Target sequence, the late competence development protein ComFB from Cyanophyceae (possibly a single domain of it): MTKTIVNLTLPILVEEIEFALNQYPHHPYQQAFANPDLRQELIAYVLSRVFSLYVVVDEEKQQRIDFKNMYYKPEQKKEREAYIHEGIHYLIEKYAEYVYHHIPSGTNSGFTPSNWFG

Starting binder sequence, a 66-residue minibinder: NFEGIDEAKFRRITRIMLYYYKYNVGPLEATIMFQYLASKHFPDYSDEKLDYLLDLFEEELEKAKQ

Predicted structure:
Amino acid sequence: MTKTIVNLTLPILVEEIEFALNQYPHHPYQQAFANPDLRQELIAYVLSRVFSLYVVVDEEKQQRIDFKNMYYKPEQKKEREAYIHEGIHYLIEKYAEYVYHHIPSGTNSGFTPSNWFG
Amino acid sequence: NFEGIDEAKFRRITRIMLYYYKYNVGPLEATIMFQYLASKHFPDYSDEKLDYLLDLFEEELEKAKQ
Repeated sequence: MTKTIVNLTLPILVEEIEFALNQYPHHPYQQAFANPDLRQELIAYVLSRVFSLYVVVDEEKQQRIDFKNMYYKPEQKKEREAYIHEGIHYLIEKYAEYVYHHIPSGTNSGFTPSNWFG
Repeated sequence: NFEGIDEAKFRRITRIMLYYYKYNVGPLEATIMFQYLASKHFPDYSDEKLDYLLDLFEEELEKAKQ
């Protein structure tokens, strides 16, 4: 197989998620989404709901792709931002047992995801 | 021309793509995604300068394959 489909929205979304999470309190939001599994669920949540750009590339062809006309409209960016915030709240609530039972106490700061599940 | 490279921004973008290469995408996809990010973050860079950034990224990608 010499051709591959590449999702161009994924790298943009990852940056936007990091920016959005930095605006949230460290506890419980940033702590929860430091878990790679929860981060992946957030990415999937947003990608399933937004406009995505794709390009097909030829593995045997090493031409540089011209991205100059591959933009997102401002409305599309606002929609991604809205779904990011929606996804953050949805996932915090969905995994509330894990999030709130694994928050360290004052002197006992152990964090054990012994019963972590989807 | 290597002068005038925003190294901090380049390293941030590279770290993001190396992370997703490791867990989510193959090396070809990571390279294309890096090119797309670079085109958006460095819109005033010449094609030659963007090619240089890509060469640097591919060196980092090769190290990450270890």

The site on ComFB combined helices, strands and loops. Helix 1 of the binder lay against the target's Val14, Glu15, Gln40 and Ile43. Helix 2 crossed a largely nonpolar surface that included strand residues Val6 and Val57, helical residues Leu10, Pro11 and Ile12, and loop residues Leu8, Ile65 and Phe67. Helix 3 reached the target's Arg64.

All structures and binding effects described here were computed, and confirming them would take experiments. Each step introduced one or more binder mutations into the baseline, the best design up to that point, and was judged against it.

The first step, D51N in helix 3, was predicted to leave binding about the same. The binder's Asp51 had formed a salt bridge with the target's Arg64, whereas Asn51 hydrogen-bonded to that arginine and rested against it. A neutral amide apparently served about as well as the carboxylate. The starting design remained the baseline.

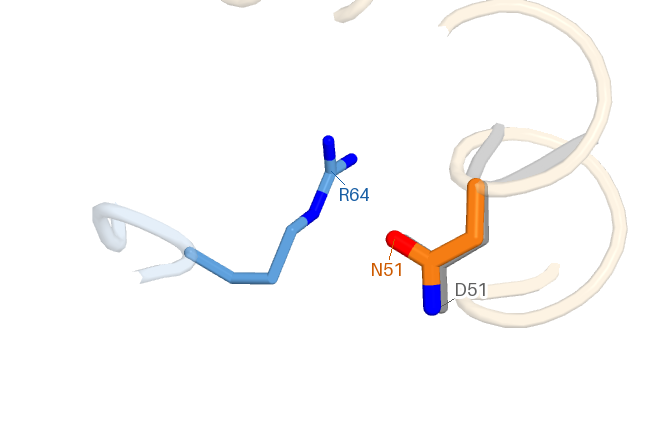
D51N beside the target's Arg64, with the old side chain in gray, the new one in orange and target residues in blue. In every panel, a dashed line is a polar contact in that particular model; the text follows the consensus of the predictions, so the two can differ.

Y36N in helix 2 was predicted to impair binding severely and was discarded. Tyr36 had packed against the target's Leu8, Ile12, Phe67 and Tyr72 and hydrogen-bonded to the backbone of Met70. With asparagine, the binder could not be placed reliably on the target. The short, polar side chain probably could neither cover this hydrophobic surface nor reach the backbone partner.

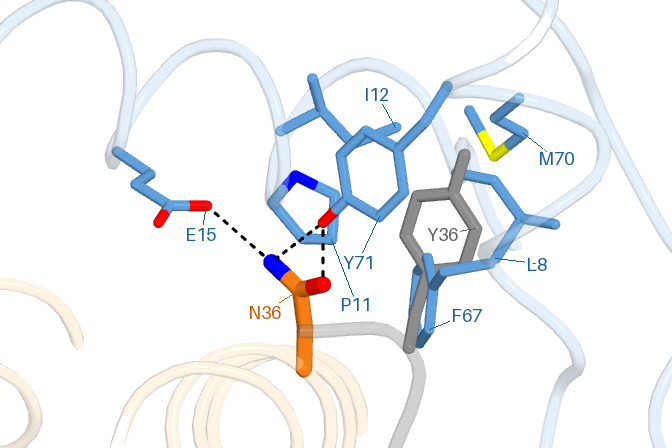
Y36N among the target's Leu8, Ile12, Phe67, Met70 and Tyr71.

At the neighboring position, Q35S made the modelled interaction much weaker and was also rejected. Gln35 had lain against the target's Phe67, and the serine variant gave no trustworthy binding arrangement. Serine may have been too small to cover the ring, although that contact alone hardly explained so large an effect.

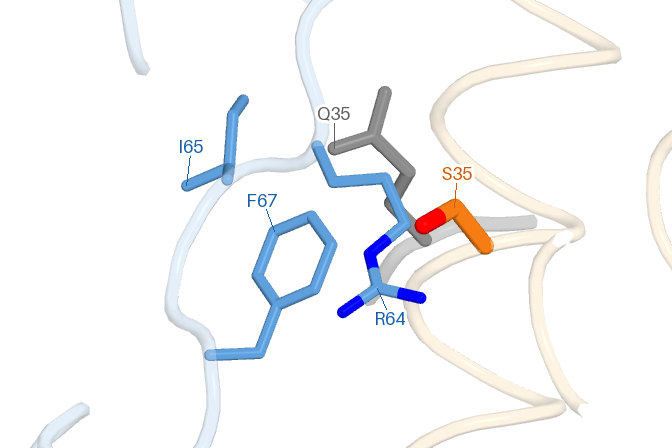
Q35S near the target's Arg64, Ile65 and Phe67.

The next step combined I16T in helix 1, M33I in helix 2 and L54P in helix 3, and was expected to hurt binding. Ile16 had packed against the target's Val14 and Glu15, but Thr16 only grazed Val14. Met33 had spanned the target's Val6, Leu10 and Pro11, whereas the shorter, branched Ile33 kept only Pro11. Position 54 had no consistent target contact either way, though proline can disrupt a helix. The binder shifted, losing the hydrogen bond from its Asn24 to Gln40 and the packing of its Gln35 on Phe67. The individual effects could not be separated, and none of the mutations was kept.

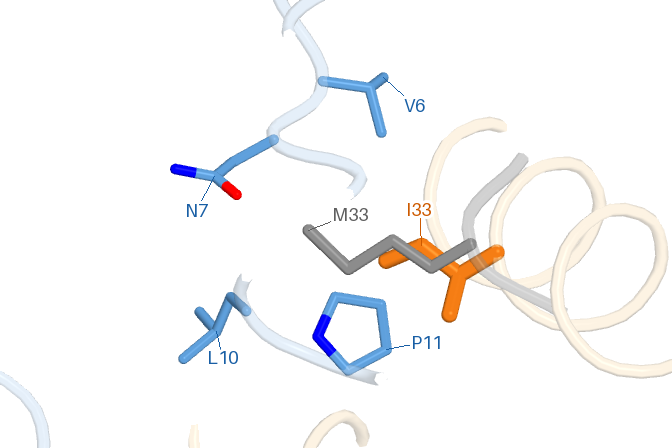
M33I against the target's Val6, Asn7, Leu10 and Pro11.

Y20F in helix 1 was predicted to be harmless but offered no gain, so the baseline stood. Tyr20 had contacted the target's Val14 and Ile43, while Phe20 contacted Leu10 and Val14. The ring traded one hydrophobic neighbor for another, and the hydroxyl appeared dispensable.

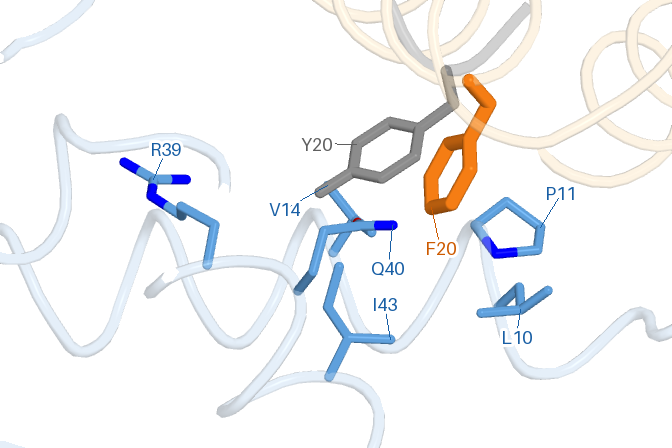
Y20F with the target's Leu10, Pro11, Val14 and Ile43.

The N24V variant, also in helix 1, was predicted to bind more weakly and was dropped. Asn24 had hydrogen-bonded to the target's Gln40, which a valine side chain cannot do. Val24 made only glancing contact with Gln40 and Ile43, and the binder's Ile16 lost its packing on Glu15. A polar partner for Gln40 seemed to suit this position better than a small hydrophobic group.

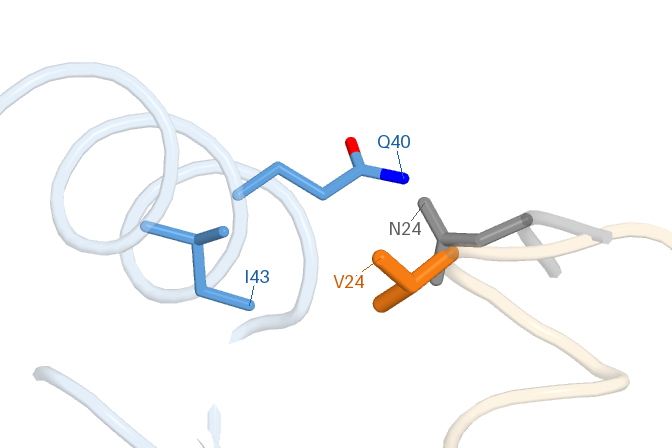
N24V next to the target's Gln40 and Ile43.

With K40A in helix 2, the modelled interaction was essentially unchanged. Neither lysine nor alanine made lasting contact with the target, suggesting that the lysine contributed little in this design. The binder's Tyr19 picked up a contact with the target's Phe117 without evident benefit, and Lys40 was retained.

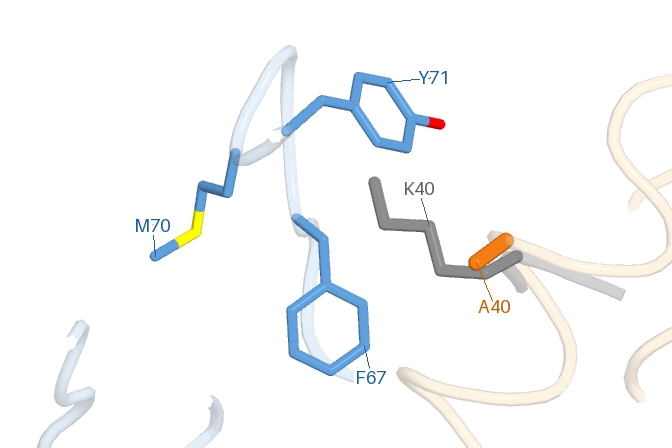
K40A near the target's Phe67, Met70 and Tyr71.

R12Y in helix 1 was expected neither to help nor to hurt, and was not adopted. The salt bridge from Arg12 to the target's Glu15 gave way to a hydrogen bond and packing from Tyr12, while the binder's His41 stopped packing on that glutamate. Glu15 thus appeared to accept a neutral hydrogen-bond donor in place of a positive charge.

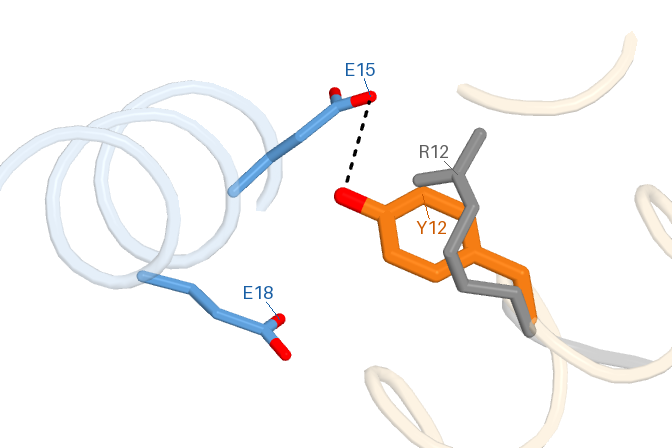
R12Y facing the target's Glu15 and Glu18.

Q35N in helix 2 had little effect on predicted binding, and the baseline kept its glutamine. Like Gln35, Asn35 packed against the target's Phe67. Taken with the serine result, this suggested that the side chain could be shortened somewhat, provided that it still presented a group such as a flat amide to the aromatic ring.

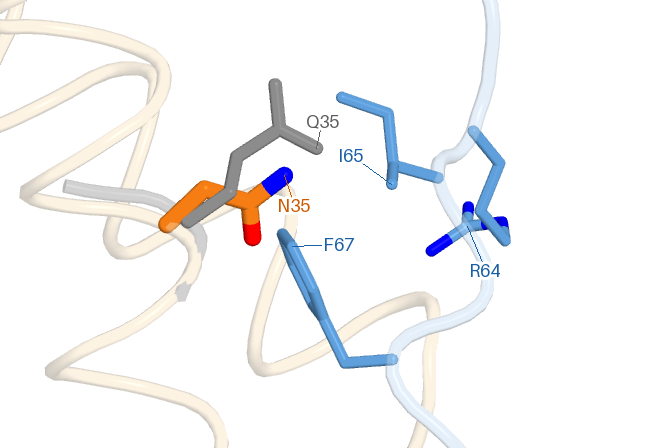
Q35N with the target's Arg64, Ile65 and Phe67.

L28F in helix 2 was predicted to improve binding and became the new baseline. Phe28 contacted the same target residues as Leu28, namely Thr4 and Val57 on the strands and the nearby Glu59. Elsewhere, the binder's Leu37 gained packing on Glu15. Since the partners at position 28 did not change, the benefit may have come from the broader ring covering them more fully.

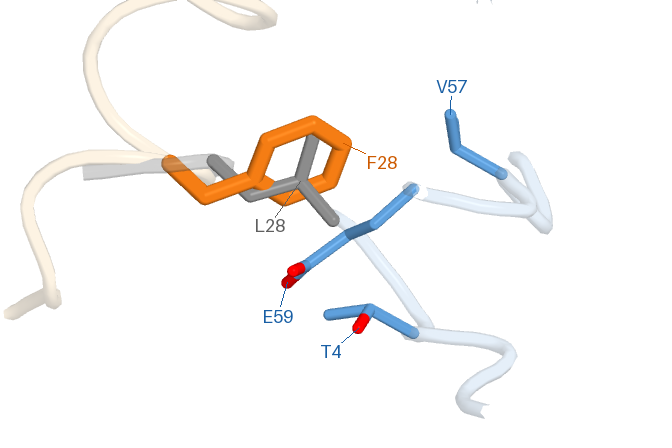
L28F against the target's Thr4, Val57 and Glu59.

Introducing Y23F in helix 1 together with F28K and I32L in helix 2 was predicted to be very harmful. In the baseline, Tyr23 packed on the target's Pro36 and made a backbone hydrogen bond with Gln40, Phe28 covered Thr4, Val57 and Glu59, and Ile32 sat against Val6, Val57 and Ile65. The variant had no dependable placement on the target, so its contacts could not be assessed. A charged lysine beside Val57 was a plausible liability, but the lost hydroxyl at position 23 or the altered branching at position 32 could also have contributed. The set was discarded.

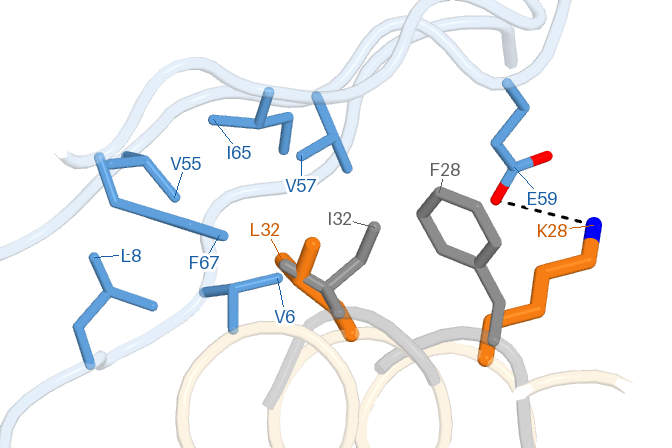
I32L and F28K near the target's Val6, Val57, Glu59 and Ile65.

I32V alone left the modelled interaction about as strong as before and was not carried forward. Valine preserved the isoleucine's contacts with the target's Val6, Val57 and Ile65. Both side chains are hydrophobic and branch next to the backbone, and the extra carbon of isoleucine seemed unnecessary.

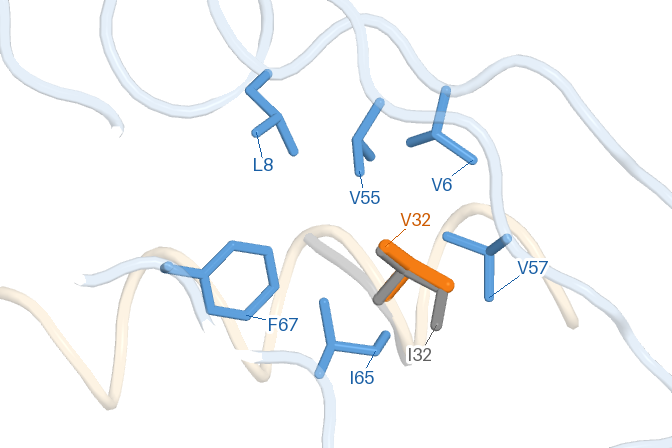
I32V among the target's Val6, Val57 and Ile65.

A step combining M17G in helix 1, K40I in helix 2 and E58K in helix 3 was predicted to improve binding greatly, and all three mutations entered the baseline. Met17 had only brushed the target's Pro11, and Gly17 made no consistent contact. Lys40, which in the Phe28 design lay against the target's Ile12, became an isoleucine that packed on both Ile12 and Tyr71. Position 58 had no stable contact with either residue.

Helix 1 also engaged the target more extensively. The binder's Arg12 formed a salt bridge with Glu15, its Arg15 formed one with Glu18, and its Tyr19 packed on Val14, although its Leu37 in helix 2 lost contact with Glu15. Isoleucine plausibly suited the nonpolar surface better than lysine, and removing the methionine may have let helix 1 settle differently. No single mutation could be credited, however.

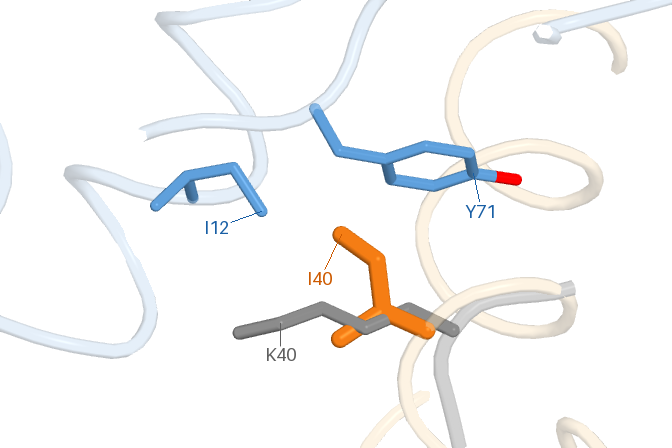
K40I beside the target's Ile12 and Tyr71.

D47W in helix 3 was predicted to make no appreciable difference and was set aside. Asp47 had engaged the target's Arg64 through a salt bridge, a backbone hydrogen bond and packing, of which Trp47 retained only the packing. An indole lying against arginine may have offset the lost polar interactions, and the binder's Asp51 was still available nearby.

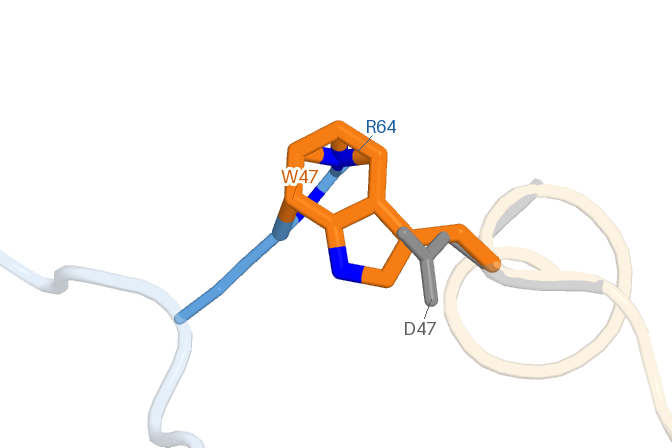
D47W next to the target's Arg64.

The modelled interaction weakened sharply with Y19W in helix 1, so tyrosine was kept. Tyr19 had packed against the target's Val14, Arg39, Ile43 and Phe117 and hydrogen-bonded to Gln40. Trp19 still touched Val14, Arg39 and Ile43 but lost Phe117 and the hydrogen bond, and the binder's Asn24 came away from Leu10. The bulkier indole probably could not reproduce the position of the tyrosine hydroxyl and disturbed the neighboring fit.

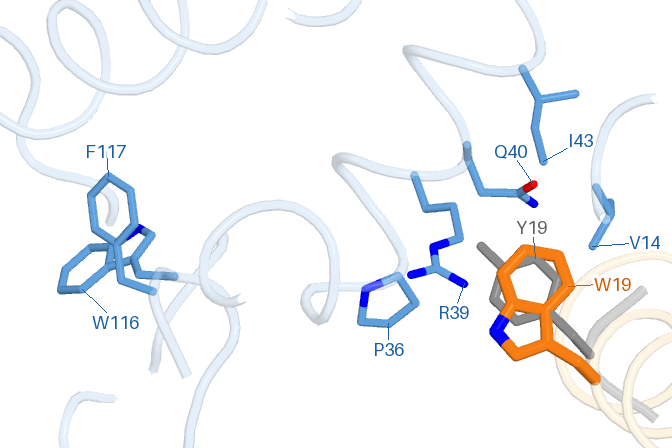
Y19W among the target's Val14, Arg39, Gln40, Ile43 and Phe117.

The Y20L variant was predicted to bind more tightly and replaced the baseline. By this stage, Tyr20 in helix 1 packed only on the target's Pro11, whereas Leu20 reached both Leu10 and Pro11. Phenylalanine had also reached Leu10 without a predicted gain, though in an earlier design. The benefit may therefore have depended on leucine's compact aliphatic shape, on the intervening mutations, or on both.

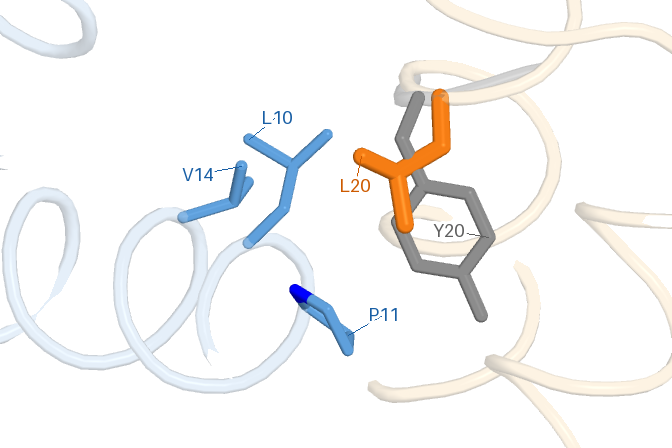
Y20L against the target's Leu10, Pro11 and Val14.

D51T in helix 3 was predicted to be harmless, with no advantage over the baseline, and was not kept. The salt bridge to the target's Arg64 dwindled to a marginal contact. Meanwhile, the binder's Leu50 gained packing on Arg64, its Phe28 packed on Thr4, and its Gln35 hydrogen-bonded to the backbone of Ile65. These contacts may have compensated, but as with asparagine, the charge at position 51 appeared nonessential.

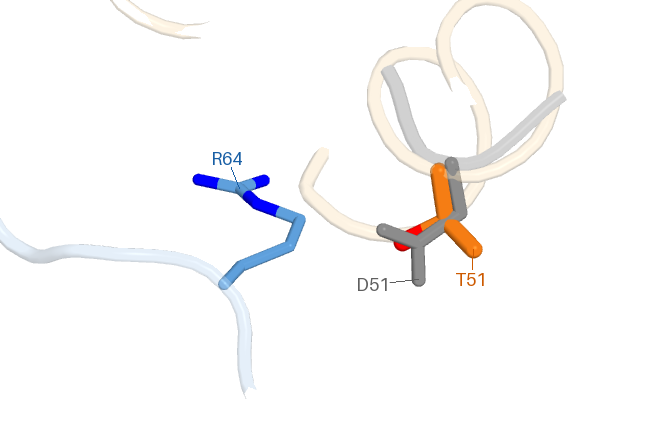
D51T near the target's Arg64.

I40V in helix 2 left predicted binding about level, and isoleucine stayed. Val40 kept the contact with the target's Tyr71 but no longer reached Ile12. The Ile12 contact from this position therefore seemed to add little, at least while the binder had Tyr36 and Leu37 alongside.

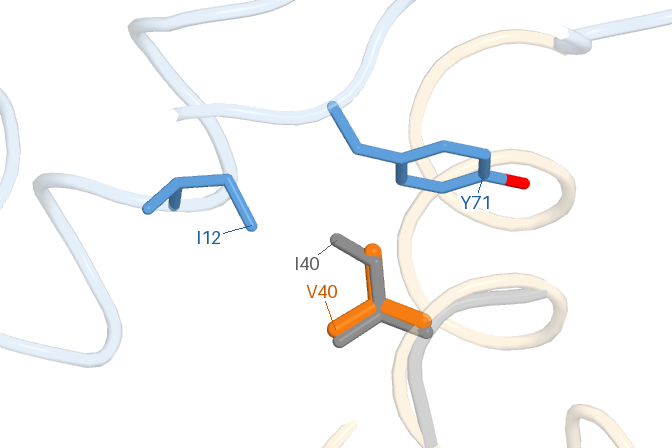
I40V with the target's Ile12 and Tyr71.

The best design overall carried M17G, Y20L, L28F, K40I and E58K. It was predicted to bind much more tightly than the starting binder, and its interface was modelled with confidence.

Final binder sequence: NFEGIDEAKFRRITRIGLYLYKYNVGPFEATIMFQYLASIHFPDYSDEKLDYLLDLFKEELEKAKQ

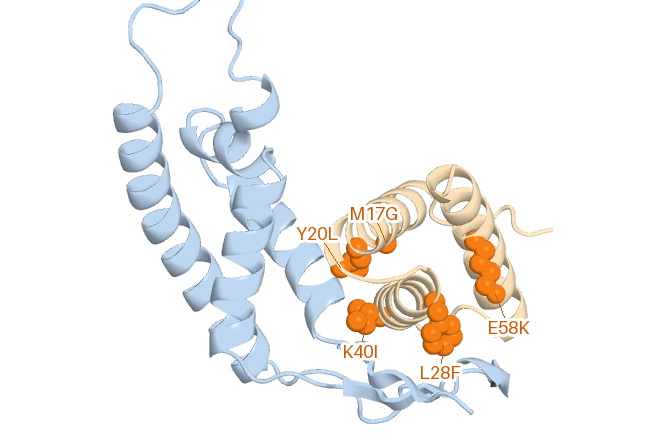
The whole final complex, with the target in pale blue, the binder in pale orange and side chains that differ from the start as orange spheres.

Overall, the predictions favored broad hydrophobic coverage of ComFB by helices 1 and 2, supported by well-placed hydrogen bonds. The clearest requirements were two binder tyrosines that did both jobs: Tyr36, packing around the target's Leu8, Ile12 and Phe67 and bonding to the Met70 backbone, and Tyr19, packing on Val14, Arg39 and Ile43 and bonding to Gln40. The models also favored a polar partner for Gln40 at binder position 24, glutamine or asparagine at 35 against Phe67, phenylalanine at 28 over Val57, and leucine at 20 against Leu10 and Pro11. Isoleucine or valine served at both 32 and 40. Ile16 and Met33 added nonpolar packing, though they were only changed as part of a group.

Charged contacts were more forgiving in the predictions, since the salt bridges from binder positions 12, 47 and 51 to the target's Glu15 and Arg64 could be replaced one at a time. The predictions argued against small polar residues such as asparagine at 36 or serine at 35, tryptophan at 19 and valine at 24. They also gave reason for caution with lysine at 28 and proline in helix 3, although each was tested only alongside other mutations.